User: The target is a histidine phosphatase family protein from Oceanospirillales, and the binder is an antibody Fv.

Target: MKQLLILRHAKSSWSHPELSDFDRPLNARGQRTAPKMAALVHEHFPDLSLILSSPARRAKETAQAVARRFGGQPHLELEPDLYHADALQIRHCLAGCDERHPCVMLVGHNPGLEECISELDGDFCDPLPTAGLVVLECAIEQWRELGDEDSGRGSVHVTALYLPRQQFPDL

Starting Fv: VH: EVKLQESGGGLVQPGGSLKLSCATSGFTFSYYNMYWVRQTPEKRLEWVAYIDHKGIIIYYPDTVKGRFTISRDNAKNTLYLQMSRLKSEDTAMYYCARHRARIGFDYWGQGTTVTVSS VL: DIVLTQSPSSLSASLGDTITITCHASQNTGYHMSWYQQKPGNIPKLLIYKNSKLHTGVPSRFSGSGSGTGFTLTISSLQPEDIATYYCQQEHVFTVTFGGGTKLEIK

Modelled complex:
Amino acid sequence: MKQLLILRHAKSSWSHPELSDFDRPLNARGQRTAPKMAALVHEHFPDLSLILSSPARRAKETAQAVARRFGGQPHLELEPDLYHADALQIRHCLAGCDERHPCVMLVGHNPGLEECISELDGDFCDPLPTAGLVVLECAIEQWRELGDEDSGRGSVHVTALYLPRQQFPDL
Amino acid sequence: EVKLQESGGGLVQPGGSLKLSCATSGFTFSYYNMYWVRQTPEKRLEWVAYIDHKGIIIYYPDTVKGRFTISRDNAKNTLYLQMSRLKSEDTAMYYCARHRARIGFDYWGQGTTVTVSS
Amino acid sequence: DIVLTQSPSSLSASLGDTITITCHASQNTGYHMSWYQQKPGNIPKLLIYKNSKLHTGVPSRFSGSGSGTGFTLTISSLQPEDIATYYCQQEHVFTVTFGGGTKLEIK
């Protein structure tokens, strides 16, 4: 049994036209929301051991907020292939995770995150907003099982969805 | 068995053009991002092109940008590198390499030699 | 631009020795390191990925370590078949960088 936490990066800034998409930082709302979601993750998923993040600044900053909340205990790894990855690339990244990690978080970008969740759990079609968190329970022995075409079918189910607007309505 | 086989190398004068091919078999080619990597006569390894599994996302280092074009035909399981305005510093063994996310280049072809000299 | 500097550029050792090869990244990028072996006349082969993970079929006498800017490849109980050039490599979003290589010879 493996647990997968999919977190969409927090809200980013569009007020720096000189920056590339890769370098766009979190905006003020994203800077407030990321620590709140990090605290939620720490409260509910204390066994988180690996954070796998797109290296884009907005995703990295979101992942770093989670790592800081845990005191740096989870490994934070930057994965170039997660930058605007589609569902297949996301599944390949997950399949490469060390089998010792029972709980892994992935921080990335839409539409690839939504596509990947829908491929893994065919009944899930909810939108995933910035800083939204999806919890998946994976009835698998090894992470590499997520890399196959028929992988995860019937073995992976969304068990929770945490939306920042519902969790923190006054933010 | 995973196989990658490059072809199309040869001797060419500066300013000339070549098109390299990489025939693949033993795996579902359309699942993998692919690279061209070259090895210079000094034995230095350099990447020269990247293409994602759908053929949509493409990157080049500045040394070849504008001169080299990577492409793929997923129906034919074949990767291509069109090289134009070749320079002597493009002389190298050219490899196609299969990329695995979080792993690296797990399979390489045998290479095809490109020699650019007058 | 990230530069990977390998040392030494060449190394001569005896059978059974333990040797280390270092790879220094010009910046701490947070990206992991891979290591490749290229025997004379052969193509490169992946040895180690994610700093320390052995690729399938690689003997346990090979090990990798390091993080940040400093990474090492260690070969213990050196065997004749370990004669090769070794390359470190780091993958970034828009670039792939290789070290300059370390040529290992058995004296």
């Amino acid at each position: 049994m493996k647990q997968l936490l999919i977190l969409r990066h927090a809200k980013s800034s569009w007020s720096h036209p000189e920056l590339s998409d890769f370098d766009r930082p979190l905006n003020a709302r994203g800077q407030r929301t990321a620590p709140k979601m990090a605290a939620l993750v720490h409260e509910h998923f204390p066994d988180l051991s690996l954070i796998l993040s797109s290296p884009a600044r907005r995703a990295k900053e979101t992942a770093q907020a989670v790592a800081r909340r845990f005191g740096g205990q989870p490994h934070l790894e930057l994965e170039p292939d997660l930058y605007h990855a589609d569902a297949l690339q996301i599944r390949h990244c997950l399949a490469g995770c060390d089998e010792r990690h029972p709980c892994v978080m992935l921080v990335g970008h839409n539409p690839g995150l939504e596509e990947c969740i829908s491929e893994l759990d065919g009944d899930f079609c909810d939108p995933l907003p910035t800083a939204g968190l999806v919890v998946l329970e994976c009835a698998i022995e090894q992470w590499r099982e997520l890399g196959d075409e028929d992988s995860g079918r019937g073995s992976v189910h969304v068990t929770a969805l945490y939306l920042p607007r519902q969790q923190f309505p006054d933010l | 068995e995973v196989k990658l086989q490059e072809s199309g190398g040869g001797l060419v004068q500066p300013g000339g053009s070549l098109k390299l091919s990489c025939a693949t078999s033993g795996f579902t080619f359309s699942y993998y991002n692919m690279y061209w990597v070259r090895q210079t006569p000094e034995k230095r390894l350099e990447w020269v092109a990247y293409i994602d599994h759908k053929g949509i996302i493409i990157y080049y280092p500045d040394t070849v940008k504008g001169r080299f074009t990577i492409s793929r035909d997923n129906a034919k399981n074949t990767l291509y590198l069109q090289m134009s305005r070749l320079k002597s510093e493009d002389t190298a063994m050219y490899y196609c390499a299969r990329h695995r996310a979080r792993i690296g280049f797990d399979y390489w072809g045998q290479g095809t030699t490109v020699t650019v000299s007058s | 631009d990230i530069v990977l500097t390998q040392s030494p550029s060449s190394l001569s050792a005896s059978l059974g020795d333990t040797i280390t090869i270092t790879c220094h990244a010009s910046q701490n990028t947070g990206y992991h390191m891979s290591w490749y072996q290229q025997k004379p006349g052969n193509i490169p082969k992946l040895l180690i990925y994610k700093n320390s993970k052995l690729h399938t079929g690689v003997p346990s006498r090979f090990s990798g370590s390091g993080s940040g800017t400093g990474f090492t490849l260690t070969i213990s109980s050196l065997q004749p078949e370990d004669i090769a050039t070794y390359y470190c490599q780091q993958e970034h979003v828009f670039t792939v960088t290789f070290g300059g290589g370390t040529k290992l010879e058995i004296k």

What is the site like?

Reply: It spans helices, strands and loops, mixing acidic E77, E79, D81 and D86 with nonpolar surfaces at F22, L52, P80 and L88. Every structure and binding outcome here is a computer prediction, not a measurement. HC and LC mark the antibody's heavy and light chains, each numbered sequentially; unmarked residues are the target's.

User: Does HC Y31D/N33A with LC Y31A bind better or worse? HC Y31 contacts L88 and hydrogen-bonds to E149, HC N33 grazes D81 and Q89, and LC Y31 covers P55, L78 and P80.

Reply: Far worse, by prediction, with no reliable pose. Shrinking both tyrosines probably sacrifices packing. The start remains the incumbent, the best design so far.

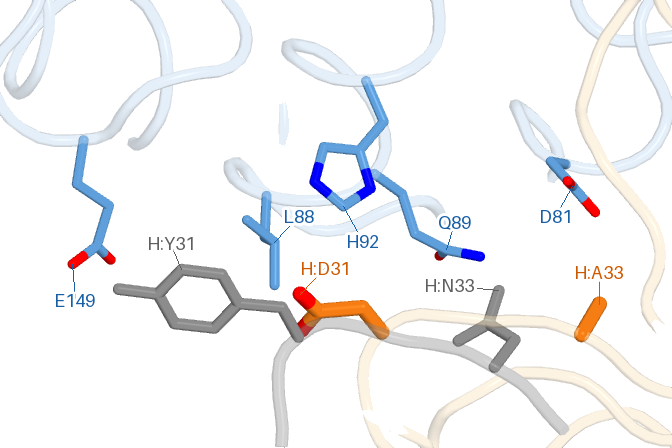
HC Y31D/N33A near L88, Q89 and E149, with old side chains gray, new ones orange and target residues blue. These views use one predicted model apiece and draw its polar contacts as dashes; the description keeps to bonds found in a majority of the models.

User: Is HC H53N/H99N with LC H92V likely to hurt? HC H53 hydrogen-bonds to D86 beside L88 and Q89; HC H99 brushes D81, and LC H92 brushes P80.

Reply: Yes, it is predicted to be very harmful, and the pose becomes uncertain. Asparagine may not reproduce the reach and flat packing surface of HC H53.

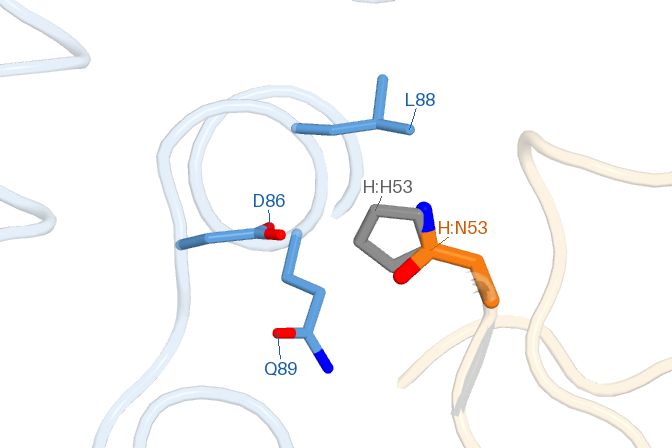
HC H53N, overlaid on the incumbent's pose, near D86, L88 and Q89.

User: Should I expect a boost from HC N33D with LC V93L? The asparagine skims D81 and Q89; the valine rests against F22, P55, P80 and Y83.

Reply: No, expect a steep decline, with no dependable placement. Aspartate may repel D81, and leucine may crowd the valine's niche.

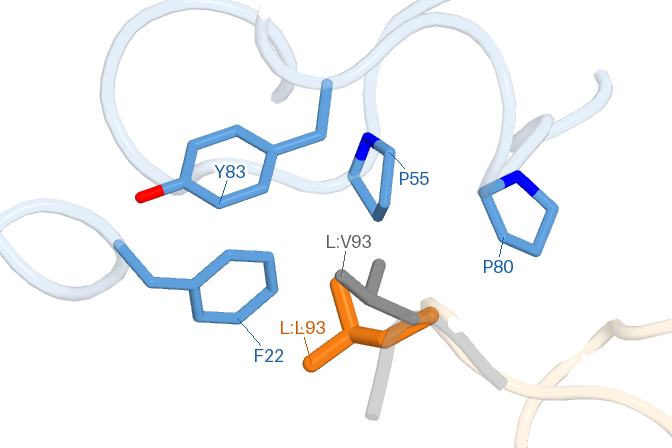
LC V93L beside F22, P55, P80 and Y83.

User: Is HC A101F/R102S with LC F94Y better or worse? HC A101 meets D81, H92 and C93. HC R102 lies along L52, C93 and G96, forming salt bridges with E77 and E79. LC F94 touches F22 and Y83.

Reply: Predicted binding is much worse, and the pose is unresolved. Phenylalanine may overfill the alanine's space, while serine would leave the arginine's largely empty.

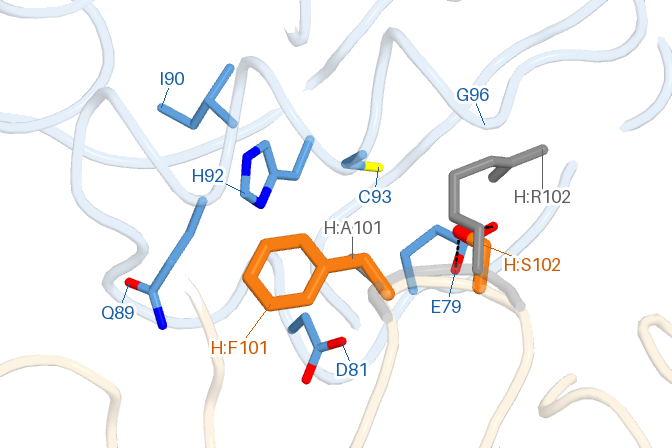
HC A101F/R102S among E79, D81, H92 and C93.

User: Would HC R102M with LC T29N/E91R be harmful? That arginine bridges to E77 and E79, LC T29 has no stable contact, and LC E91 just reaches P80.

Reply: No, a benefit is predicted, and this variant becomes the incumbent. HC M102 keeps the packing against L52, E79, C93 and G96, loses the salt bridges, and hydrogen-bonds to D81 through its backbone. LC R91 forms a salt bridge with D81, while LC N29 grazes L78. Elsewhere, LC H32 gains E77, and LC V93 loses P55 and P80. Turning a negative charge positive near D81 plausibly helps, though no swap is isolated.

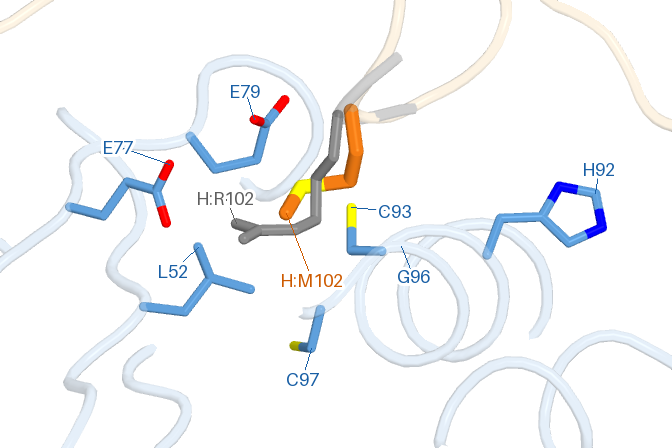
HC R102M near L52, E77, E79 and C93.

User: Should HC A101K with LC K53R boost binding? The alanine sits against D81, H92 and C93; LC K53 pairs with D98.

Reply: No, expect a large drop and no trustworthy pose. Despite the nearby acid, lysine may be too long for the alanine's spot.

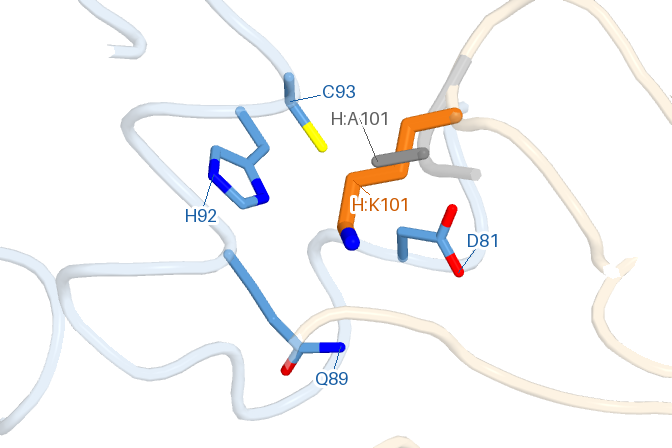
HC A101K beside D81, H92 and C93.

User: Tell me how HC Y31L/H53Y compares with the incumbent. HC Y31 touches L88 and H92 and hydrogen-bonds to E149; HC H53 bonds to D86.

Reply: It is predicted to be far worse, without a settled binding mode. Leucine cannot make the E149 hydrogen bond, and tyrosine may overshoot D86.

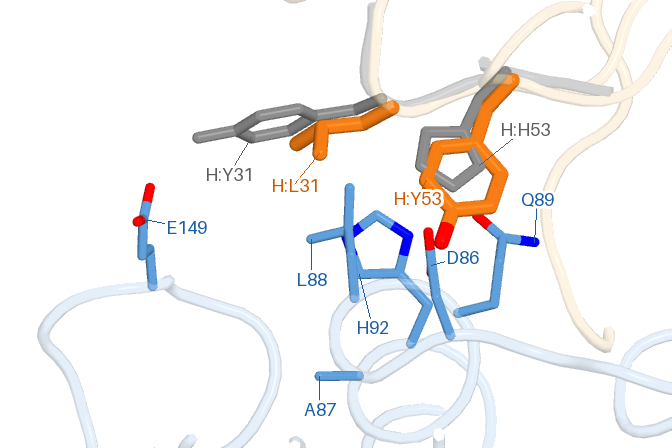
HC Y31L/H53Y, superimposed on the incumbent's pose, near D86, L88 and E149.

User: Is HC H53Y harmful alongside LC Y31I instead? The histidine contacts D86, L88 and Q89; LC Y31 spans P55, L78 and P80.

Reply: Yes, severe harm is predicted, leaving the contacts uncertain. Tyrosine may again fit poorly by D86, and isoleucine lacks a flat ring to lay against the prolines.

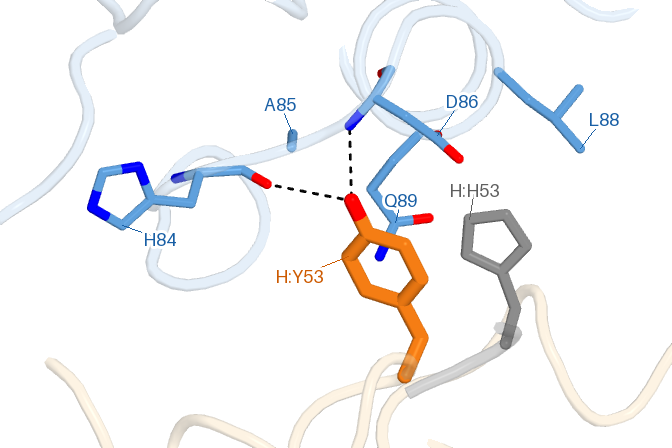
HC H53Y near D86, L88 and Q89.

User: Can I expect a gain from LC R91H/V93Y? The arginine pairs with D81; the valine now touches F22 and Y83.

Reply: No, expect a sharp decline, with no convincing pose. Mostly neutral histidine would probably forfeit the salt bridge, and tyrosine may be too bulky here.

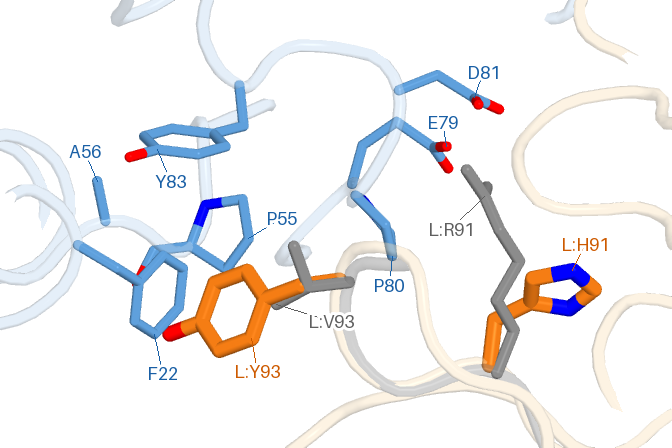
LC R91H/V93Y, placed on the incumbent's pose, near F22, D81 and Y83.

User: Does HC M102I with LC K50R leave binding better or worse? The methionine lies across L52, E79, C93 and G96; the lysine pairs with E77.

Reply: Much worse in the prediction, which yields no firm arrangement. Both swaps look conservative, so shape may matter: isoleucine branches near the backbone, and arginine has a broader tip than lysine.

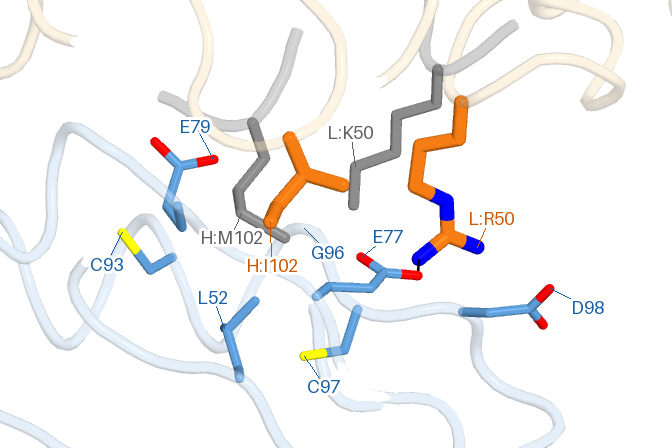
HC M102I and LC K50R around L52, E77, E79 and C93.

User: Is LC G30D/Y31F likely to do harm? The glycine has no lasting contact; the tyrosine covers P55, L78 and P80.

Reply: No, a large benefit is expected, making this the incumbent. LC D30 lies against K60 and L78 and forms a salt bridge with K60, while LC F31 covers F22, P55 and P80. LC K50 gains a bridge to E79, although LC K53 loses D98 and HC A101 loses D81. The added charge pairing and a more nonpolar ring could both contribute.

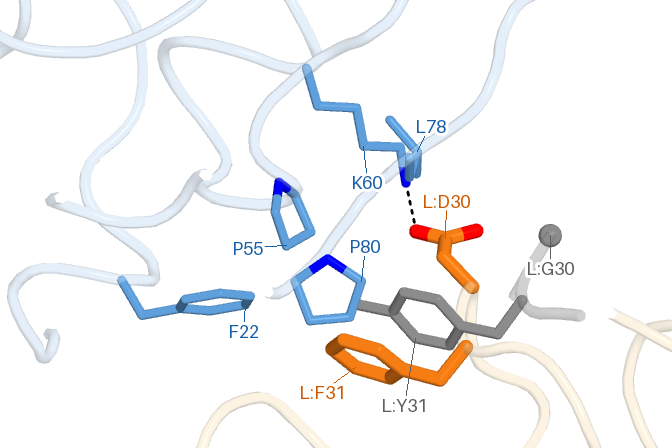
LC G30D/Y31F beside F22, P55, K60 and P80.

User: Should HC Y31N/M102R strengthen binding? The tyrosine contacts L88, H92 and E149; the methionine meets L52, E79, C93 and G96.

Reply: No, expect a major decline. HC R102 keeps that packing and regains its bridges to E77 and E79, but HC N31 retains only L88. The bridges apparently cannot offset the lost tyrosine contacts, the cost of burying a charge, or both.

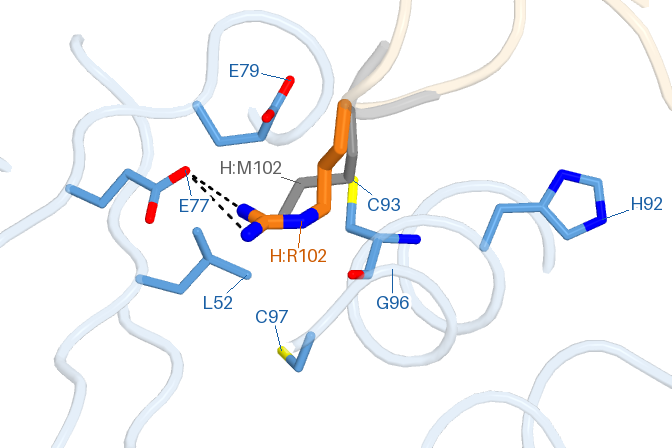
HC M102R near E77, E79, H92 and C93.

User: And is HC Y31D/M102R, replacing the same residues near E149 and L52, better or worse?

Reply: Far worse, as modelled. HC D31 touches only L88, and although arginine bridges to E77 and E79, LC K50 loses its E79 bridge. Aspartate removes the ring and may also repel E149.

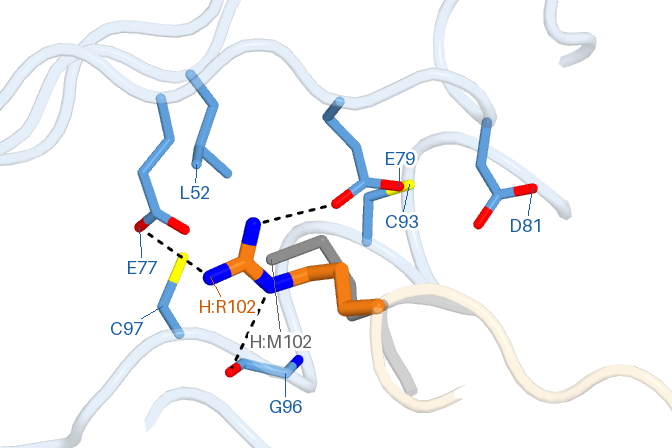
HC M102R beside L52, E77, E79 and D81.

User: Would HC H53L/K54N with LC V93I hurt? The histidine hydrogen-bonds to D86, the lysine forms a salt bridge with it, and the valine touches F22 and Y83.

Reply: Yes, a great deal, by prediction, and no clear pose emerges. The heavy-chain swaps probably remove both bonds to D86, and isoleucine may crowd F22 and Y83.

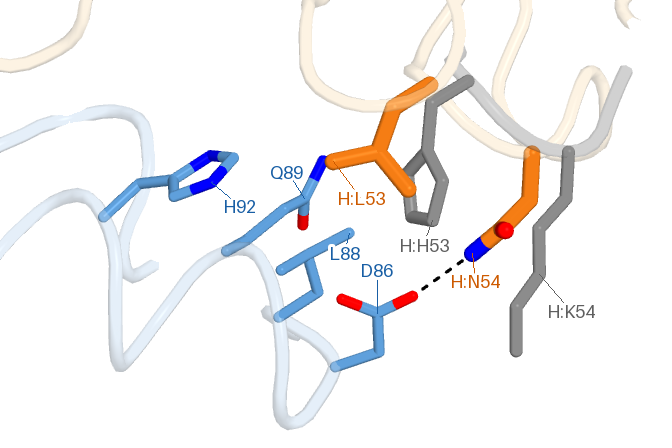
HC H53L/K54N near D86, L88 and Q89.

User: Should I expect a boost from HC M102R with LC D30G? The methionine rests on the patch around L52, and the aspartate pairs with K60.

Reply: No, expect a large decline. Arginine recovers its salt bridges and LC K53 regains D98, but LC G30 loses K60 and only skims L78. HC Y31 is intact here, suggesting that the K60 pairing, the methionine or both matter.

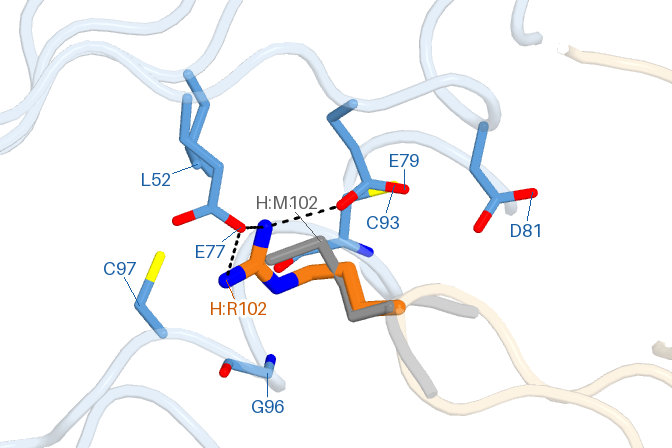
HC M102R among L52, E77, E79, C93 and G96.

User: Which design is best overall?

Reply: The incumbent, carrying HC R102M and LC T29N/G30D/Y31F/E91R. It is predicted to bind far better than the start, with a confidently modelled interface.

Final Fv: VH: EVKLQESGGGLVQPGGSLKLSCATSGFTFSYYNMYWVRQTPEKRLEWVAYIDHKGIIIYYPDTVKGRFTISRDNAKNTLYLQMSRLKSEDTAMYYCARHRAMIGFDYWGQGTTVTVSS VL: DIVLTQSPSSLSASLGDTITITCHASQNNDFHMSWYQQKPGNIPKLLIYKNSKLHTGVPSRFSGSGSGTGFTLTISSLQPEDIATYYCQQRHVFTVTFGGGTKLEIK

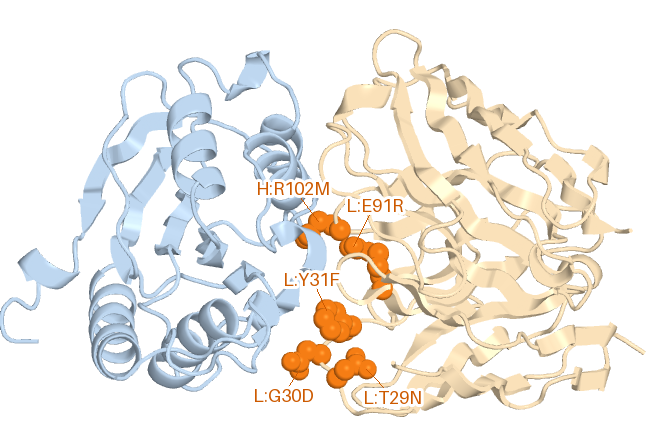
The whole final complex, target pale blue and binder pale orange, with side chains that differ from the start as orange spheres.

User: What does this target want from a binder?

Reply: The predictions favor complementary charges: LC D30 for K60, LC R91 for D81, LC K50 for E77 and E79, and HC K54 for D86, supported by HC H53's hydrogen bond. They also favor rings, with HC Y31 over L88 and H92 and bonded to E149, LC F31 on F22, P55 and P80, and LC F94 on Y83. Flexible, nonpolar HC M102 covers L52 and C93.

They argue against enlarging HC A101 or LC V93, replacing HC H53, or removing the ring at position 31 of either antibody chain. Since every variant combines swaps, each of these preferences is an inference.